# Editing a minibinder against an HTH domain-containing protein

The target was an HTH domain-containing protein from Pasteurellaceae.

Target sequence: MDNLKPNAEIYHNPSREYISRLLTELQQHMSTSQIAKRLGVNRSTIYNYLREETDQRFTPCPYAVQFTLEVLLKSLKD

Starting binder: MPTPAQRAELARLEAQLRALERRALRVLKRLLSMPPSESVQRAVRRFLRGFNRGHQRIMRRMARIRRRAAA

This is the structural model for those sequences.
């Protein structure tokens, strides 16, 4: 059974594993640079969401960004 | 344990959170369906700053009520 948390519409889940899965799926359709532009963040910020959680540079993904990634991904799968 | 008044305030804040999320869904569906441009990117960035601030404000109020209820 998968133990991944629900989407941001109900819950904020800034875990690296969850955000990485969202980003991996998006990267099948657009570059990391394009994702950063759609979100209004720097590309380096995207990489910081993906760092090991013990890394000083790790940045938990903000709720609004998680929400937007989920909206963007849903729009591509329609 | 939260009092009836505290439970009512938490319910109101949860309703505000759901309303914020419904509005965000509408706005983002519109903006993300538009052709990419610098003006669209700025609109998304501006919206997300406001959305994130509103969410944090609601969550902070809920946390304060929960702390008071536990005291």

All structures and effects on binding came from computational prediction, not from measurement.

## 1. Binder position 28

The starting binder served as the template. It received histidine in place of Leu28, which lay on its first helix against the target's Phe67 and Thr68. Predicted binding was greatly reduced, and the edit was dropped. The variant could not be placed reliably on the target, perhaps because a polar ring suited this hydrophobic contact poorly.

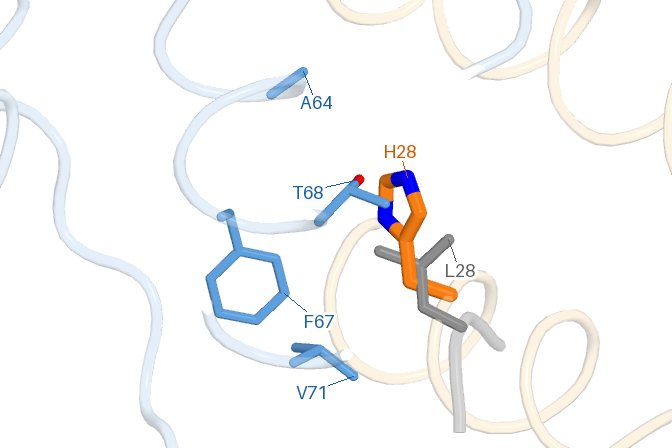
Histidine (orange) in place of Leu28 (gray), with target residues Phe67, Thr68 and Val71 in blue. These views use one predicted model apiece and draw its polar contacts as dashes; the text follows the consensus of the predictions, so the two can differ.

## 2. Binder position 44

Glutamine went in place of Val44, a second-helix residue touching the target's Leu39. Computed binding went down, so valine stayed. Glutamine reached target Arg38 as well as Leu39, while target Glu9 gained both a salt bridge to binder Arg66 and a like-charged neighbor in binder Glu14. The site may have preferred a compact, nonpolar side chain.

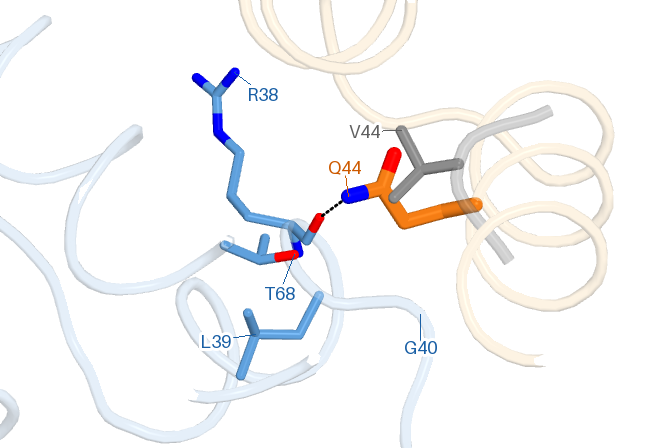
Glutamine in place of Val44, near target Arg38 and Leu39.

## 3. Binder positions 45 and 48

This trial put phenylalanine in place of Arg45 and aspartate in place of Leu48, second-helix residues that touched target Gly40 and Ala64, respectively. The predicted loss was large, and neither edit was kept. No dependable binding arrangement emerged. Burying aspartate's charge was a plausible cost, though the two effects could not be separated.

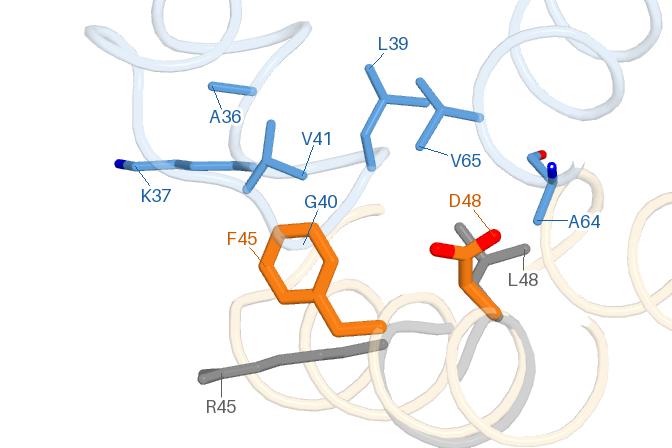
Phenylalanine in place of Arg45 and aspartate in place of Leu48, overlaid on the template's pose near target Leu39, Gly40 and Ala64.

## 4. Binder positions 21 and 36

Leucine in place of Glu21 was paired with glutamine in place of Pro36. The first-helix glutamate had touched target Glu9 and Phe67 and hydrogen-bonded to Tyr63; the loop proline had no lasting contact. Predicted binding improved, and this variant became the template.

Leucine rested against target Tyr63 and Phe67, and glutamine met Arg38. Removing an acid near Glu9 and offering hydrocarbon to the aromatic rings may have helped, as may the new loop contact.

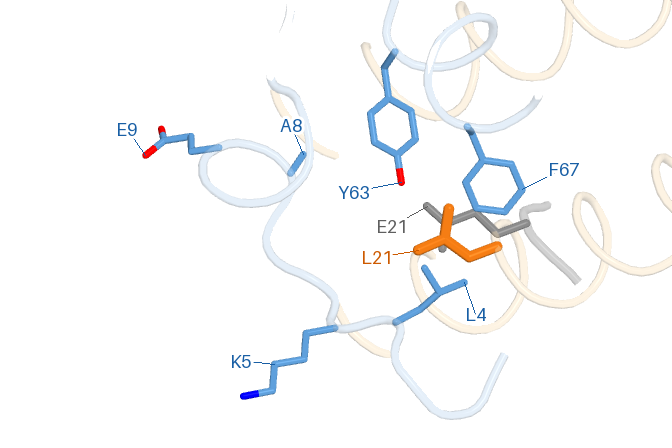
Leucine in place of Glu21, with target Glu9, Tyr63 and Phe67.

## 5. Binder position 55

Tyrosine was tried in place of His55, which sat on the second helix against target Ala8 and Tyr63. Computed binding went up, and the edit was carried forward. Tyrosine had the same partners, so the contacts alone did not explain the gain; its larger ring possibly covered them better.

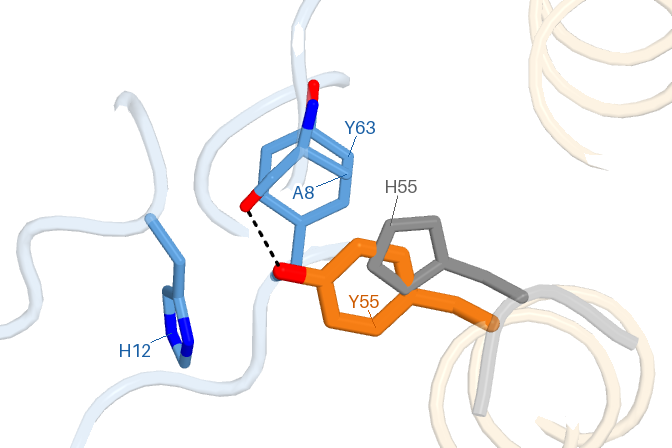
Tyrosine in place of His55, beside target Ala8, His12 and Tyr63.

## 6. Binder position 55

Next came aspartate in place of Tyr55, whose ring lay against target Ala8 and Tyr63. Predicted binding was weaker, and tyrosine was retained. Aspartate touched only Tyr63, which also lost its contact with binder Phe51. A short, charged side chain probably could not replace the ring's broad packing surface.

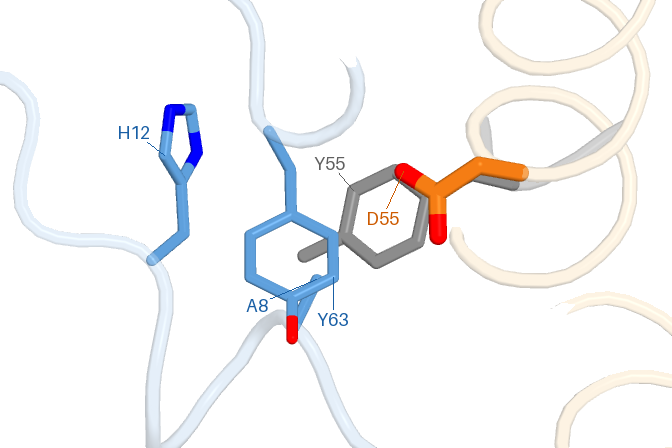
Aspartate in place of Tyr55, beside target Ala8, His12 and Tyr63.

## 7. Binder positions 25 and 41

The edits were arginine in place of Leu25, a first-helix contact for target Phe67 and Val71, and tryptophan in place of Gln41, a second-helix contact for target Lys37. Computed binding fell sharply, and both were discarded.

The binder docked differently, with arginine only grazing target Tyr63 and tryptophan lying on Thr68, Val71 and Leu72. The bulky indole may have competed for that largely nonpolar patch, but neither edit was tested alone.

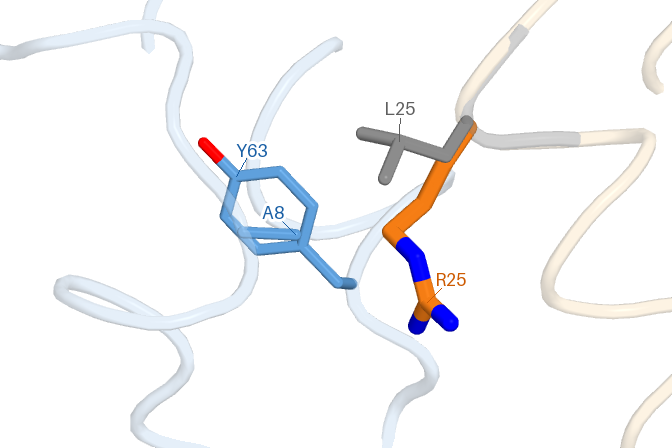
Arginine in place of Leu25, with the template overlaid on the new pose near target Ala8 and Tyr63.

## 8. Binder positions 44 and 59

The second helix received tyrosine in place of Val44, which touched target Leu39, and asparagine in place of Met59, which touched target Ala8 and Glu9. A large predicted loss left the template as it was.

Tyrosine contacted target Arg38 and Leu39 and hydrogen-bonded to Thr68, while asparagine found no stable partner. Binder Leu25 and Gln36 also parted from target Phe67 and Arg38, respectively. Crowding by the ring, loss of methionine's packing, or both could have been responsible.

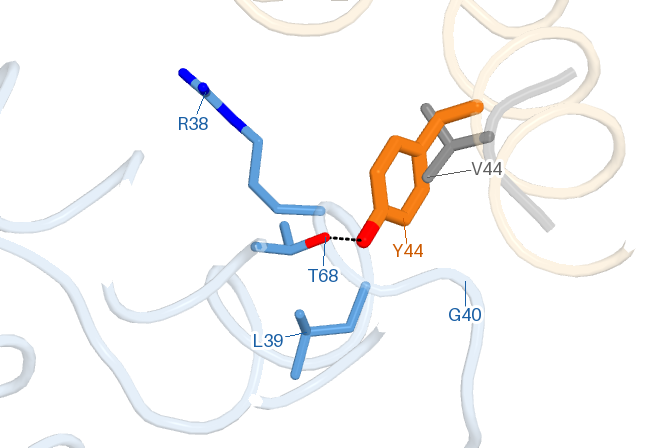
Tyrosine in place of Val44, near target Arg38, Leu39 and Thr68.

## 9. Binder position 25

Glutamate was put in place of Leu25, which leaned on target Phe67 and Val71. Predicted binding was essentially unchanged, and leucine remained. Glutamate kept Phe67 and formed a salt bridge with target Lys74, while binder Gln36 left target Arg38. The charge pair may have offset the lost packing.

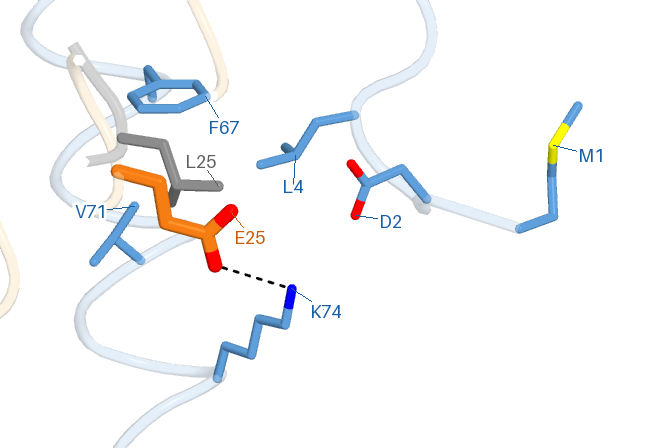
Glutamate in place of Leu25, with target Phe67, Val71 and Lys74.

## 10. Binder positions 48 and 51

Histidine in place of Leu48 accompanied leucine in place of Phe51. On the second helix, Leu48 had touched target Ala64, and Phe51 had met target Tyr63, Ala64 and Phe67. Predicted binding was stronger, and both edits entered the template.

Histidine nestled against target Leu39, Ala64 and Val65 and hydrogen-bonded to Thr68; leucine kept phenylalanine's partners. Binder Arg45 and Tyr55 gained hydrogen bonds to the target backbone at Gly40 and His12, respectively. Histidine's combination of packing and a satisfied polar group plausibly contributed, although the smaller leucine might also have eased the fit.

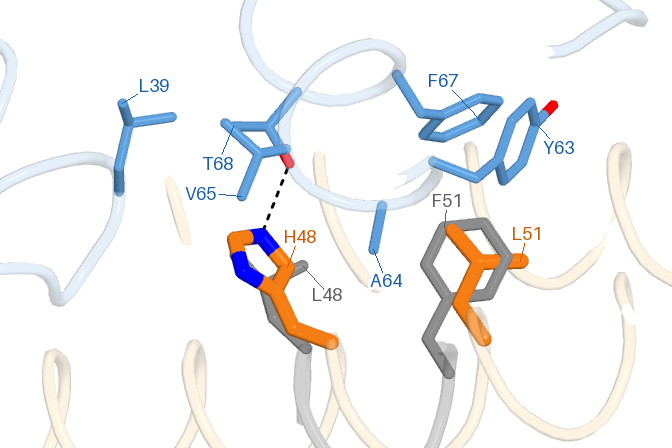
Histidine in place of Leu48 and leucine in place of Phe51, with target Leu39, Tyr63, Ala64, Phe67 and Thr68.

## 11. Binder positions 18 and 45

This trial placed glutamate in place of Arg18, a first-helix residue without a regular partner, and glutamine in place of Arg45, which hydrogen-bonded to the backbone of target Gly40. Computed binding held about level, and the template stood. Glutamate touched target Pro6, and glutamine preserved the Gly40 bond, suggesting that this contact needed no positive charge.

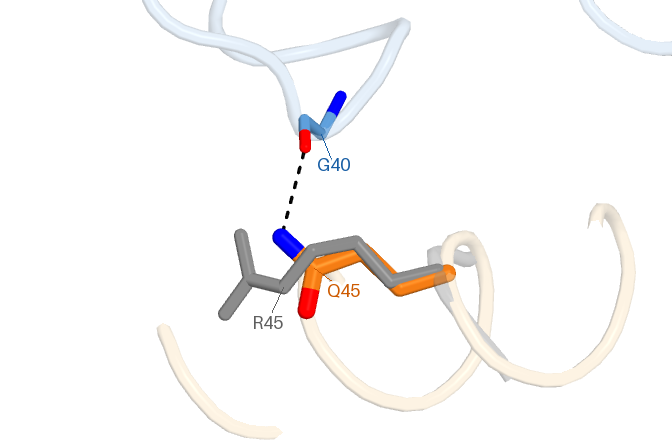
Glutamine in place of Arg45, next to target Gly40.

## 12. Binder position 51

Glutamine went in place of Leu51, which fitted against target Tyr63, Ala64 and Phe67. The result was a predicted loss, so leucine was kept. Glutamine held Tyr63 and Ala64 but lost Phe67; its amide was probably too polar for this aromatic patch.

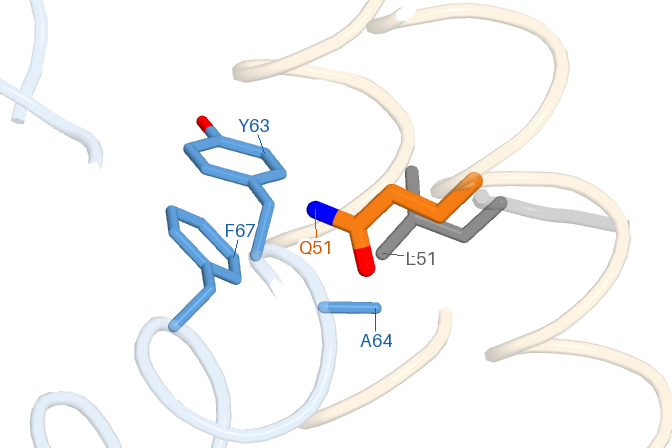
Glutamine in place of Leu51, with target Tyr63, Ala64 and Phe67.

## 13. Binder positions 48 and 52

Isoleucine in place of His48 was combined with threonine in place of Asn52. Histidine had touched target Leu39, Ala64 and Val65 and bonded to Thr68; asparagine, a helical turn away, had hydrogen-bonded to the backbone of target Tyr63 and Ala64. Predicted binding was much weaker, and the pair was set aside.

The binder shifted, leaving isoleucine against target Leu39 and Thr68 and threonine scarcely reaching Ala64. Hydrogen bonds disappeared at both positions, and also between binder Arg45 and target Gly40. Together they had probably held the helix in register.

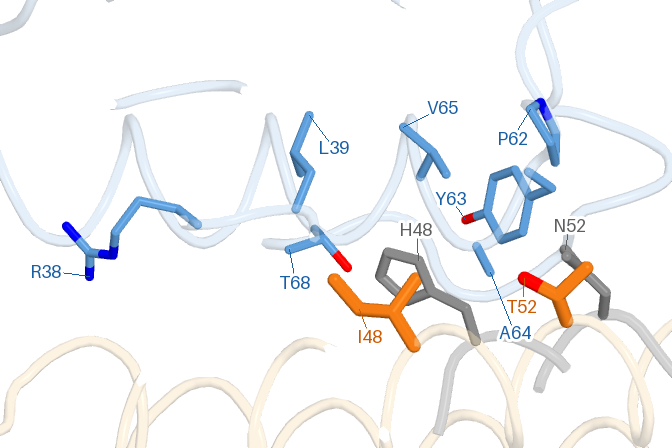
Isoleucine in place of His48 and threonine in place of Asn52, near target Leu39, Tyr63, Ala64 and Thr68.

## 14. Binder position 25

Isoleucine was tested in place of Leu25, which by then touched only target Val71. There was no clear predicted gain or loss, and the edit was not adopted. Isoleucine met target Phe67 instead, apparently trading one hydrophobic contact for a comparable one.

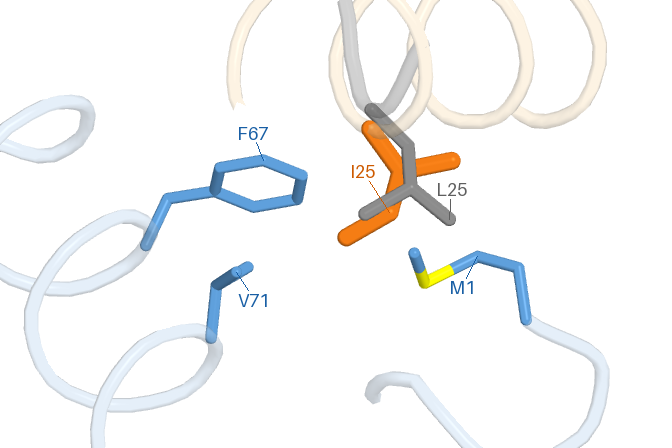
Isoleucine in place of Leu25, beside target Phe67 and Val71.

## 15. Binder positions 25 and 51

Methionine in place of Leu25, the neighbor of target Val71, came with alanine in place of Leu51, which covered target Tyr63, Ala64 and Phe67. Computed binding dropped steeply, and both leucines stayed. Methionine reached Phe67 and Val71, whereas alanine merely brushed Ala64. Lost packing at position 51 seemed the likelier cause, given position 25's earlier tolerance, but it was not isolated.

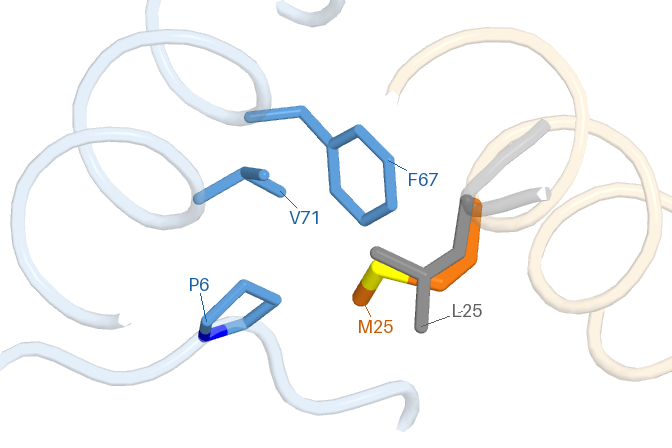
Methionine in place of Leu25, with target Pro6, Phe67 and Val71.

## 16. Binder position 36

The loop received tryptophan in place of Gln36, which touched target Arg38. Predicted binding stayed about the same, and glutamine was retained. Tryptophan lay against target Lys37, while binder Gln41 moved to target Gly40. Target Leu39 lost binder Val44 but gained a backbone hydrogen bond with binder His48. These exchanges may have roughly canceled.

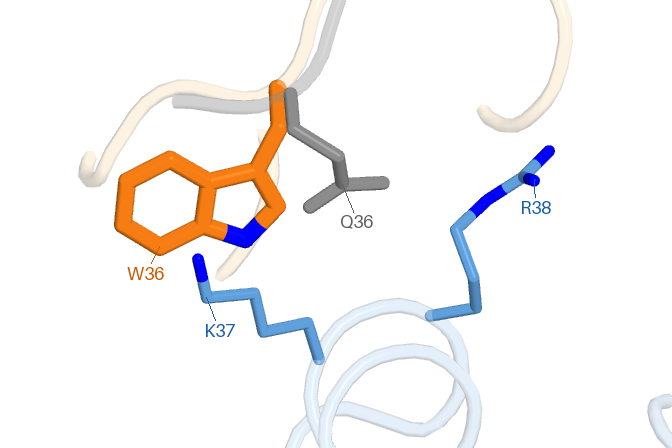
Tryptophan in place of Gln36, near target Lys37 and Arg38.

## What the predictions favored

The best design was the template from trial 10, with far stronger predicted binding than the starting binder. It carried leucine in place of Glu21, glutamine in place of Pro36, histidine in place of Leu48, leucine in place of Phe51 and tyrosine in place of His55.

Final binder: MPTPAQRAELARLEAQLRALLRRALRVLKRLLSMPQSESVQRAVRRFHRGLNRGYQRIMRRMARIRRRAAA

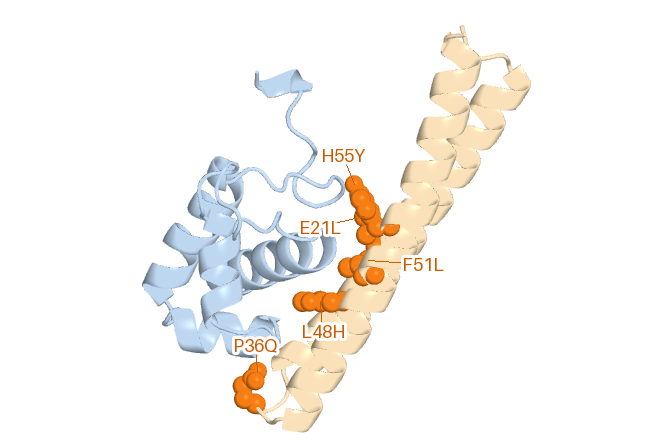
The final complex, with the target pale blue, the binder pale orange and the side chains that differ from the start as orange spheres.

The predictions favored nonpolar coverage of the target's Tyr63, Ala64, Phe67 and Val71, supplied by leucines at binder positions 21, 28 and 51. They also preferred tyrosine at 55 against target Tyr63 and a compact valine at 44 against target Leu39. Polar groups appeared useful where they had partners: binder His48 with target Thr68, and binder Asn52 and Arg45 with the target backbone, although that evidence came from paired edits. Binder positions 25 and 36 tolerated some variety.

The models argued against histidine at binder position 28, glutamine at 44 or 51, and aspartate at 55. Less certainly, paired edits cautioned against bulky rings at 41 or 44, an acid at 48, shorter side chains that gave up packing at 51 or 59, and removal of the hydrogen bonds at 48 and 52.